The target is GCM10007977_022110, a UPF0102 family protein from Dactylosporangium. The site considered here is a helix with its neighbouring loops and strand.

Target sequence: MAESRAMTHHNQIVAGYGERLAGRYLVSQGLVILDRNWLTPRGELDLIARDGPDVVFVEVKTRRSVRYGGPAEAVVPSKARRVRRLALQWLASNDASYRNVRFDVVSILLSRPIAVQHLRGAF

The binder is a 115-residue nanobody, starting from: QVQLVESGGGLVQAGGSLRLSCAASGFTSRIAATYWYRQAPGKEREWVAAIILFINSIEYADSVKGRFTISRDNAKNTVYLQMNSLKPEDTAVYYCYVIARREYWGQGTQVTVSA

Folding the sequences together gives this model.
């Protein structure tokens, strides 16, 4: 029980670090961060960015080992549906217009050096 | 204040048609999507159709494709569900579900299809 809670807290710290790395990566690729960790009672959007005329909702996955499936894991259908619904709420809450909506995955492998995999339009 | 007013339910014979309406008023933010769900007695609520404005998408559950049509009247801020070729298994309470800044559920309208 105590070890499980300690691992959960550690995983939250690791996830937060990965999300900051993903944000810096996206900026280095020319995207503009619009929002991060956008919370609702139904869940959270990790990163929201603009890629030219498009808005991009980015799911961040952080791993400490490649043995957990190699390339970035796909977003399962139920998670994809939840993220899309949250994205609609974000869009309804903001007045800006965008040409297209895209859903990306950024996978951060906490290796030396840090490895980033960016899957555009992953879901 | 935000209101969703569902209408158009009723009793109809198999093979008949009904048009459901979900009229939205009082919204201060844009409406991003409208869904229709239904719930038959003793069953879980199931998705039926969706109109998603920001991606210009209209989608249907397999069980209603070709028989149901979702549409929107922007001037009246109303979404319709035209239900044709109704079957007894379409009997359910139909709910309008709207995503805007917040999520909103209607109170439901009963559709009963007799053999």
């Amino acid at each position: 029980m105590a070890e499980s809670r300690a691992m959960t807290h550690h995983n939250q710290i690791v996830a937060g670090y990965g999300e900051r790395l993903a944000g810096r990566y996206l900026v280095s690729q020319g995207l503009v961060i619009l929002d991060r960790n956008w919370l609702t009672p139904r869940g959270e959007l990790d990163l929201i960015a603009r890629d030219g005329p498009d808005v991009v909702f980015v799911e961040v996955k952080t791993r400490r080992s490649v043995r957990y499936g190699g390339p970035a894991e796909a977003v399962v259908p139920s998670k994809a549906r939840r993220v899309r619904r949250l994205a609609l709420q974000w869009l309804a809450s903001n007045d800006a217009s965008y040409r297209n909506v895209r859903f990306d995955v950024v996978s951060i492998l906490l290796s030396r050096p840090i490895a980033v995999q960016h899957l555009r339009g992953a879901f | 204040q935000v209101q969703l007013v569902e209408s158009g339910g009723g009793l109809v014979q198999a093979g008949g048609s009904l048009r459901l309406s979900c009229a939205a008023s009082g919204f201060t933010s844009r409406i991003a999507a409208t869904y229709w769900y239904r719930q038959a007695p003793g069953k879980e609520r199931e998705w039926v159709a969706a109109i998603i404005l920001f991606i210009n998408s209209i989608e249907y559950a397999d069980s209603v494709k070709g028989r149901f049509t979702i549409s929107r009247d922007n001037a009246k801020n109303t979404v319709y569900l035209q239900m044709n070729s109704l079957k007894p298994e379409d009997t359910a309470v139909y709910y309008c579900y709207v995503i805007a800044r917040r999520e909103y559920w209607g109170q439901g309208t009963q559709v009963t299809v007799s053999a």

All structures here are computed, and outcomes are judged from the modelled interface rather than measured. Numbering runs sequentially along each chain, not by an antibody scheme, and residues belong to the binder unless assigned to the target. Each variant is built on and compared with the template, the best design so far. The first template has no reliable placement on the target.

## Variant 1

Problem: Before A32V/R102G goes on the order sheet, is it predicted to hurt binding?

Solution: Yes, predicted binding suffers. CDR1 gains a branched side chain and CDR3 loses a positive charge. Neither design docks convincingly, so contacts cannot explain the loss.

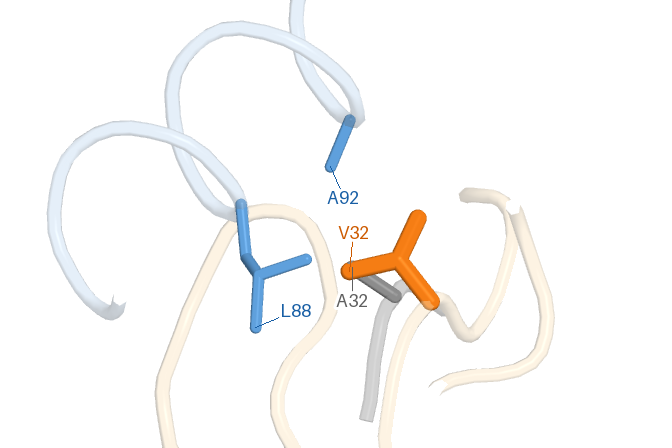
A32V near target Leu88 and Ala92, with the old side chain gray, the new one orange and target residues blue. Only one of the repeated predictions is pictured each time, with dashes for its possible hydrogen bonds; the text follows the consensus of the predictions, so the two can differ.

## Variant 2

Problem: Which label fits A32F/E103W: beneficial, detrimental or neutral?

Solution: Detrimental, by prediction. Large aromatic rings enter CDR1 and CDR3, but the binder's position stays uncertain, as does the cause.

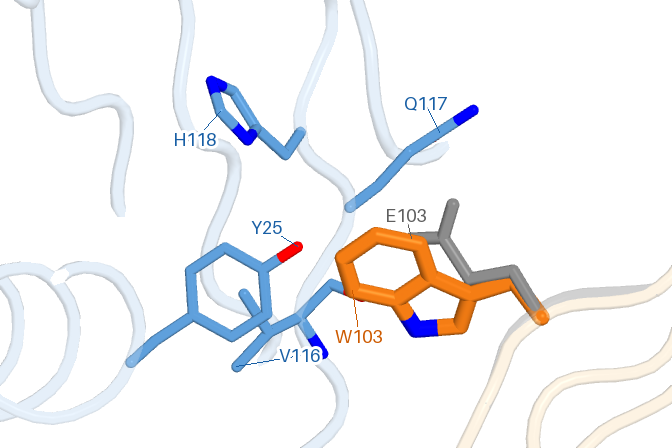
E103W with target Tyr25, Val116, Gln117 and His118, the old binder overlaid on the new pose.

## Variant 3

Problem: Hypothetically, would Y35A/I99T make binding worse or better?

Solution: Worse, in the model. CDR1 loses a ring and CDR3 becomes more polar, with no dependable interface to interpret.

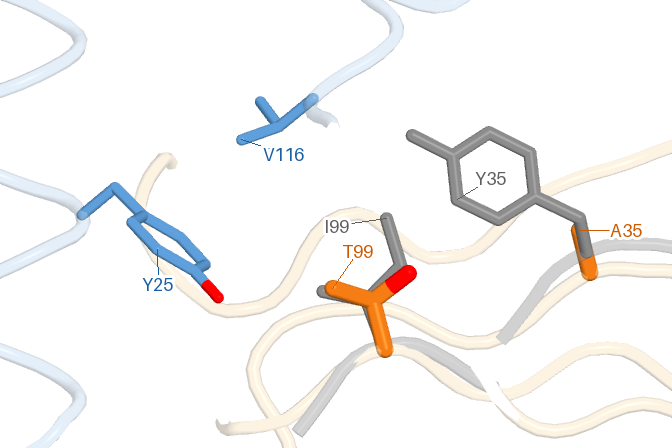
Y35A/I99T with target Tyr25 and Val116, the old binder overlaid on the new pose.

## Variant 4

Problem: Would I55V/I99V hurt the binder's grip?

Solution: Yes, it is expected to weaken binding. Isoleucines in CDR2 and CDR3 each lose a carbon, but docking remains too uncertain to say why that matters.

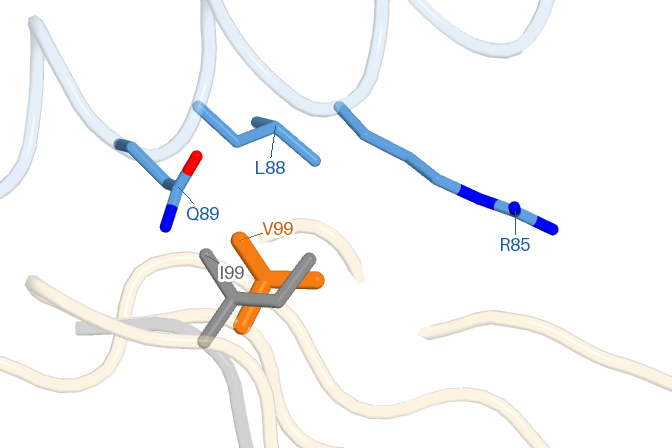
I99V beside target Arg85, Leu88 and Gln89.

## Variant 5

Problem: Should we worry that Y97E/R101N might wreck binding?

Solution: No, predicted binding improves greatly, and this becomes the template. The binder now has a credible pose. In CDR3, Glu97 forms a salt bridge with target Arg85, while Asn101 grazes target Gln89, Ala92 and Ser93. Adding an acid and removing a positive charge plausibly suits this arginine-bearing helix, though neither edit can take sole credit.

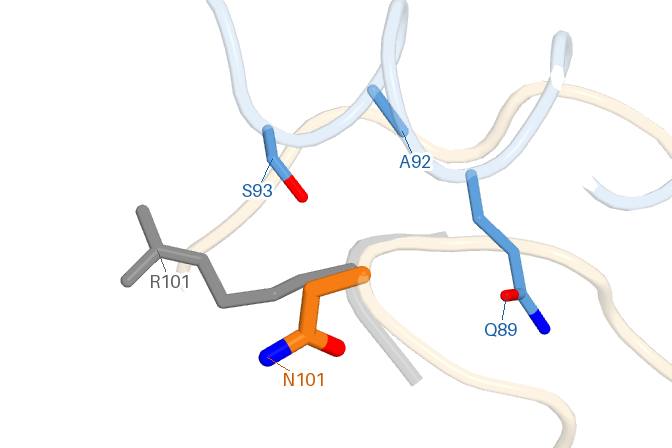
R101N beside target Gln89, Ala92 and Ser93.

## Variant 6

Problem: Before we order I55K/R102G, does it look harmful to binding?

Solution: No, it is predicted to help, and both edits carry forward. Position 55 has no lasting target contact before or after, and position 102 still only brushes target Gln89. Packing shifts elsewhere: Tyr35 replaces Ile52 against target Leu88, and Phe54 trades target Ala92 for target Val101. The benefit may therefore be indirect.

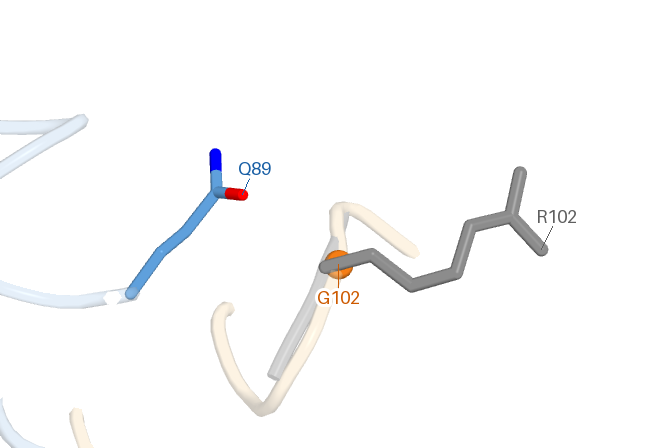
R102G beside target Gln89.

## Variant 7

Problem: Is R30Y/F54V beneficial, detrimental or neutral?

Solution: Strongly detrimental in the prediction, with no trustworthy pose left. In the template, Arg30 of CDR1 hydrogen-bonds to the backbone of target Leu91 and Asn94, while Phe54 of CDR2 rests against target Leu88, Leu91 and Val101. Tyrosine lacks arginine's multiple hydrogen-bond donors and valine covers less surface than phenylalanine, so either could be responsible.

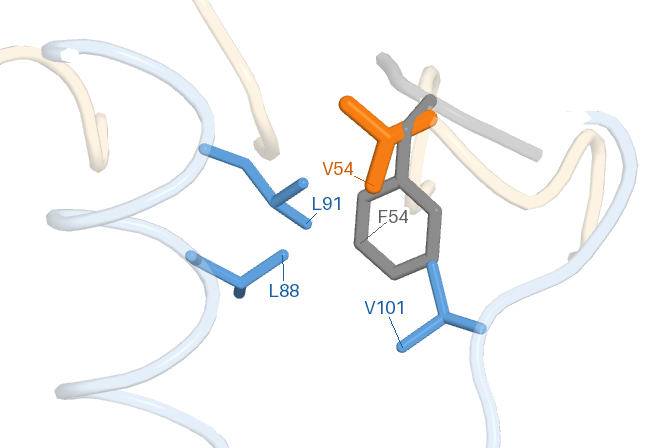
F54V beside target Leu88, Leu91 and Val101.

## Variant 8

Problem: Would S29V/Y35T make this a worse binder or a better one?

Solution: Worse, as computed. Position 29 skims target Ala92 either way, but Thr35 loses the tyrosine's packing against target Leu88. Phe54 also leaves target Leu88 and Val101 for target Ala92. Thinner coverage of this hydrophobic patch is a likely cost.

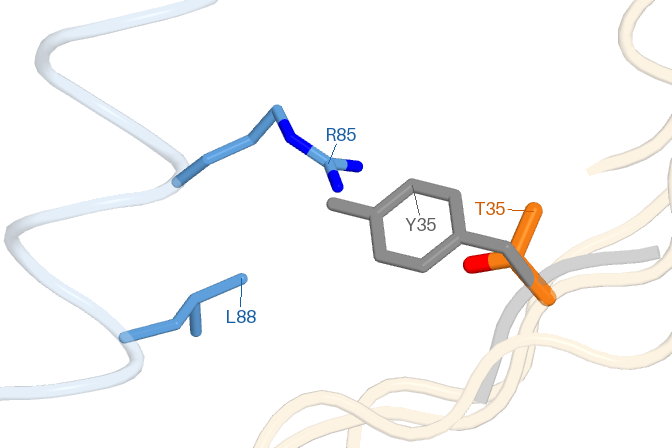
Y35T beside target Arg85 and Leu88.

## Variant 9

Problem: Would E97Y/N101R loosen the binder's hold?

Solution: Yes, restoring these starting residues weakens predicted binding. Tyr97 merely brushes target Arg85, where glutamate makes a salt bridge, and Tyr35 stops packing against target Leu88. Arg101 gains hydrogen bonds to target Gln89 and Ser93, and Ile99 meets target Arg85, but these additions apparently fail to repay the losses.

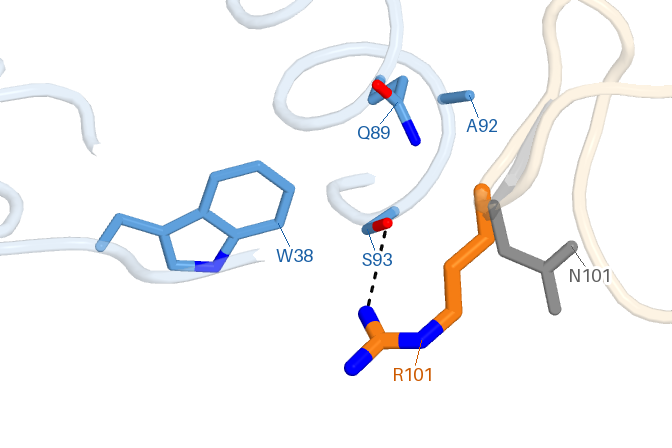
N101R with target Trp38, Gln89, Ala92 and Ser93.

## Variant 10

Problem: Is A32S/Y35W a reason to worry about binding?

Solution: Yes, binding is predicted to worsen. Both positions still lie against target Leu88, and Ser32 adds a hydrogen bond to its backbone. The contacts do not explain the decline.

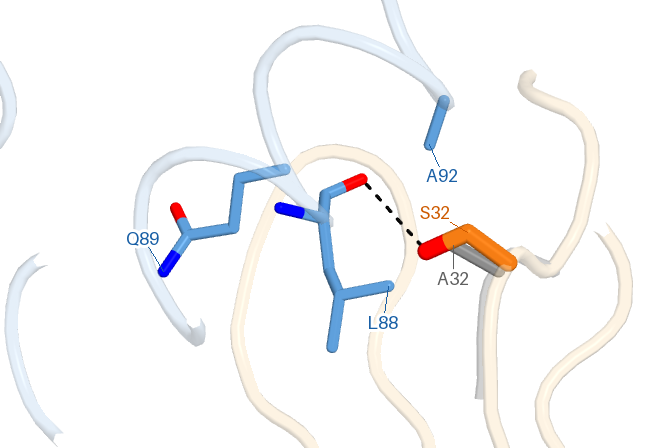
A32S beside target Leu88, Gln89 and Ala92.

## Variant 11

Problem: Before L53T/K55F is ordered, should we expect it to hurt binding?

Solution: No, modelled binding improves, making this the template. Where Lys55 has no stable partner, Phe55 nestles against target Arg84, Leu88, Val101 and Phe103. A ring spanning helix and strand plausibly suits this largely nonpolar surface. Position 53 stays off the target, though it may contribute indirectly.

Nearby, Ile52 regains target Leu88, and Phe54 exchanges target Val101 for target Ala92 and a backbone hydrogen bond with target Tyr98. Tyr35 eases off target Leu88, and Arg30 loses its bond to target Leu91.

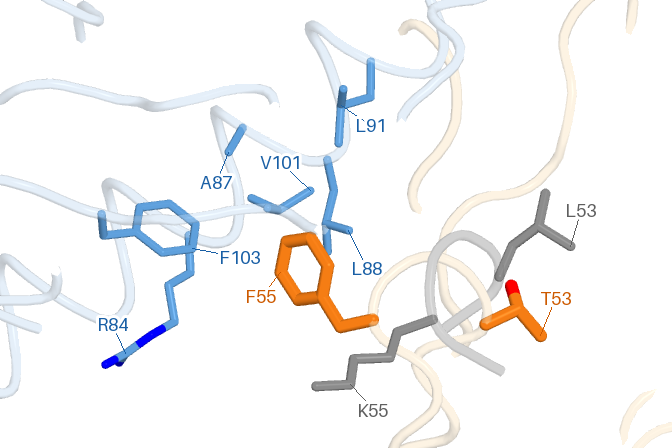
L53T/K55F with target Arg84, Ala87, Leu88, Leu91, Val101 and Phe103.

## Variant 12

Problem: How would you label S29R/Y35A: beneficial, detrimental or neutral?

Solution: Detrimental, as modelled. Arg29 reaches further than serine, forming a salt bridge with target Asp95 and both packing against and hydrogen-bonding to target Ser93. However, Ala35 loses the tyrosine's light touch on target Arg85 and Leu88, and Phe54 loses its bond to target Tyr98. Tyr35 may support the interface more than its faint contacts suggest.

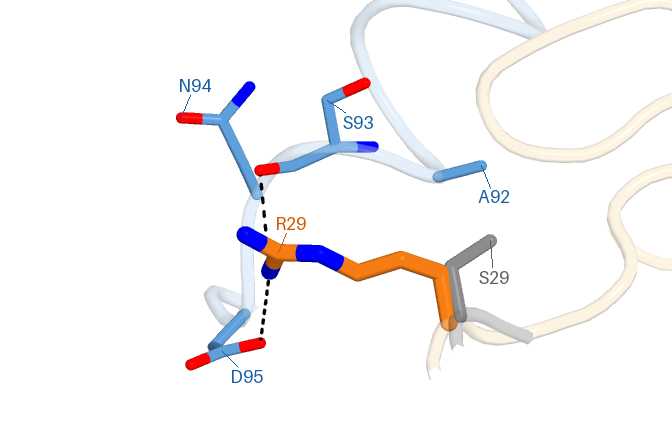
S29R beside target Ala92, Ser93, Asn94 and Asp95.

## Variant 13

Problem: Suppose we make R30N/F55I: is binding worse or better?

Solution: Far worse, by prediction. Arg30's salt bridge to target Asp95 and hydrogen bond to target Ala96 give way to a backbone-to-backbone bond with target Ala92. Of the ring's partners, Ile55 keeps only target Val101. Ile52 and Phe54 both leave target Leu88, and the bond to target Tyr98 disappears. Hydrophobicity alone may not suffice at 55, although the lost charge pair clouds that reading.

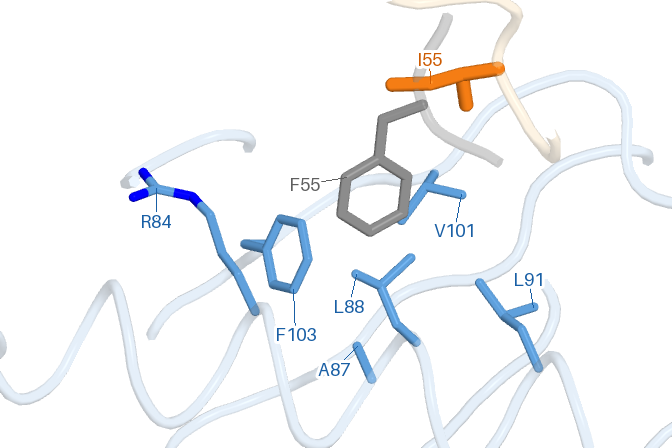
F55I with target Arg84, Ala87, Leu88, Leu91, Val101 and Phe103.

## Variant 14

Problem: Would A32R/E103Q weaken the grip on the target?

Solution: Yes, predicted binding falls sharply and the pose becomes unreliable. Ala32 sits against target Leu88, where arginine may not fit. Glu103 forms salt bridges with target Arg42 and Arg85 and a hydrogen bond with target Gln89. Glutamine has a similar shape but lacks the charge for those bridges.

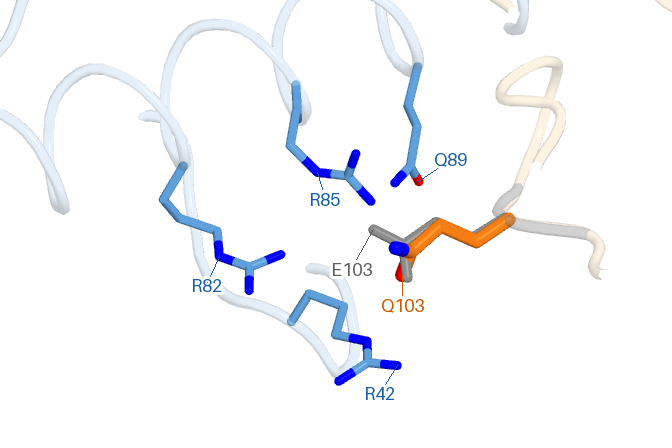
E103Q with target Arg42, Arg82, Arg85 and Gln89, the variant overlaid on the template's pose.

## Variant 15

Problem: Should R30H/A100V make us nervous about binding?

Solution: Yes, computed binding is much worse, with no convincing placement. Histidine is shorter than arginine and mostly neutral, so it is probably a poor partner for target Asp95. Ala100 lightly touches target Leu88, Gln89 and Ala92, and valine could crowd that part of the helix.

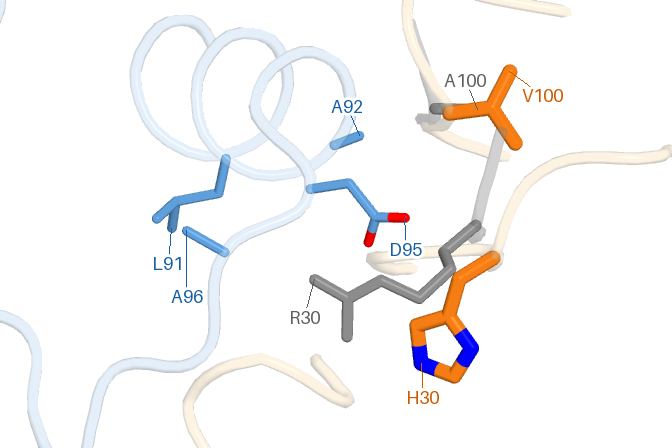
R30H/A100V with target Leu91, Ala92, Asp95 and Ala96.

## Variant 16

Problem: Before Y35Q/I99M joins an order, is it likely to hurt binding?

Solution: Yes, predicted binding suffers badly and docking becomes uncertain. In the template, Ile99 presses on target Leu88, while Tyr35 grazes target Arg85 and Leu88. Replacing a branched side chain and a ring with flexible chains may spoil the fit around that leucine.

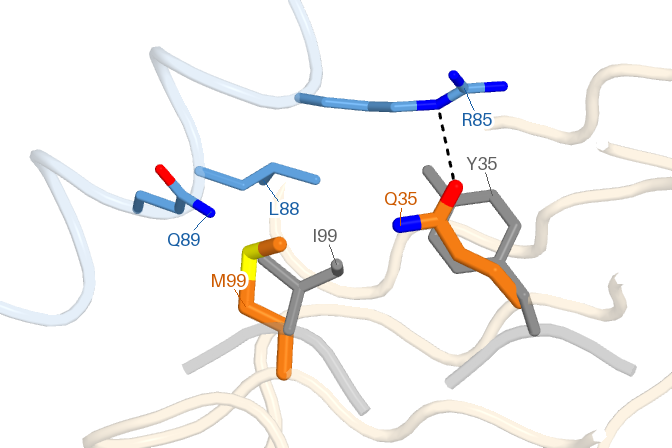
Y35Q/I99M beside target Arg85, Leu88 and Gln89.

## Variant 17

Problem: Does F54L/F55T count as beneficial, detrimental or neutral?

Solution: Detrimental, in the prediction. Leu54 retains only target Leu91, Thr55 has no lasting contact, and Glu103 loses its bond to target Gln89. Arg30 picks up contacts with target Leu91, Ala92 and Asn94, but these seem not to replace the rings' broad hydrophobic packing.

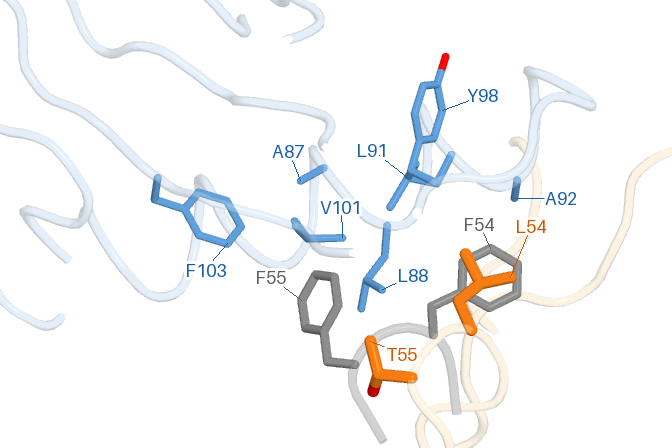
F54L/F55T with target Ala87, Leu88, Leu91, Ala92, Tyr98, Val101 and Phe103.

## Variant 18

Problem: In principle, would A100S/G102Q make binding worse or better?

Solution: Neither: predicted binding is about the same, so the template stays. Position 100 still skims target Leu88, Gln89 and Ala92, and position 102 still brushes target Gln89. Glu103 loses its hydrogen bond to that glutamine, suggesting the bond is dispensable here.

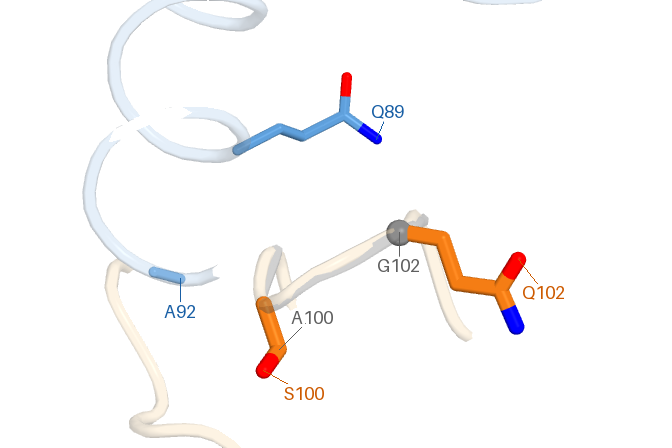
A100S/G102Q beside target Gln89 and Ala92.

## Variant 19

Problem: Would I52R/F55V hurt the binder's hold?

Solution: Yes, modelled binding weakens greatly, leaving no dependable pose. Arginine puts a charge where Ile52 meets target Leu88, and valine is probably too short to span helix and strand as Phe55 does. Either edit could disrupt the nonpolar core of the interface.

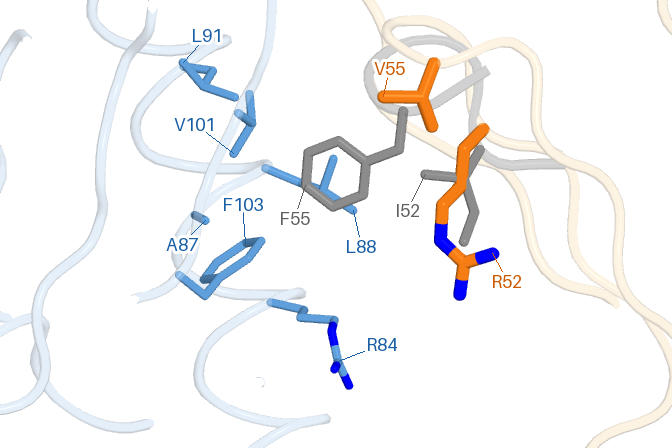
I52R/F55V with target Arg84, Ala87, Leu88, Leu91, Val101 and Phe103, the variant overlaid on the template's pose.

## What the target wants

The best design is variant 11, which carries L53T/I55F/Y97E/R101N/R102G relative to the start. It is predicted to bind far better than the starting design, with moderate confidence in its interface.

Final sequence: QVQLVESGGGLVQAGGSLRLSCAASGFTSRIAATYWYRQAPGKEREWVAAIITFFNSIEYADSVKGRFTISRDNAKNTVYLQMNSLKPEDTAVYYCEVIANGEYWGQGTQVTVSA

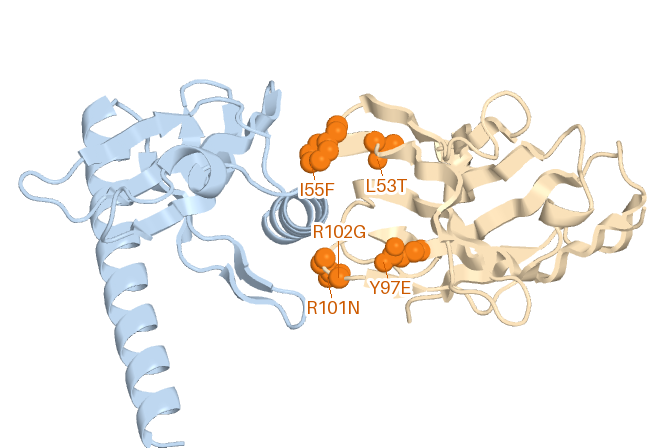
The final complex, with the target pale blue, the binder pale orange and side chains that differ from the start as orange spheres.

The predictions favor a hydrophobic cluster around target Leu88: small Ala32, branched Ile52 and Ile99, and aromatic Phe54 and Phe55. Phe54 extends the cover to target Leu91 and Ala92, while Phe55 reaches target Val101 and Phe103 on the strand.

Around that core, they favor complementary charges, with Glu97 facing target Arg85, Glu103 facing target Arg42 and Arg85, and Arg30 facing target Asp95. Neutral Asn101 rests against target Ser93, and positions 100 and 102 tolerate serine and glutamine together.

The predictions argue against shrinking the rings at 54 and 55, replacing Arg30, Tyr35 or either acid, and placing arginine at 32 or 52. Because the edits come in pairs, these preferences for single positions remain inferences. Extra hydrogen bonds alone do not ensure better predicted binding, especially when hydrophobic packing or a salt bridge is lost alongside them.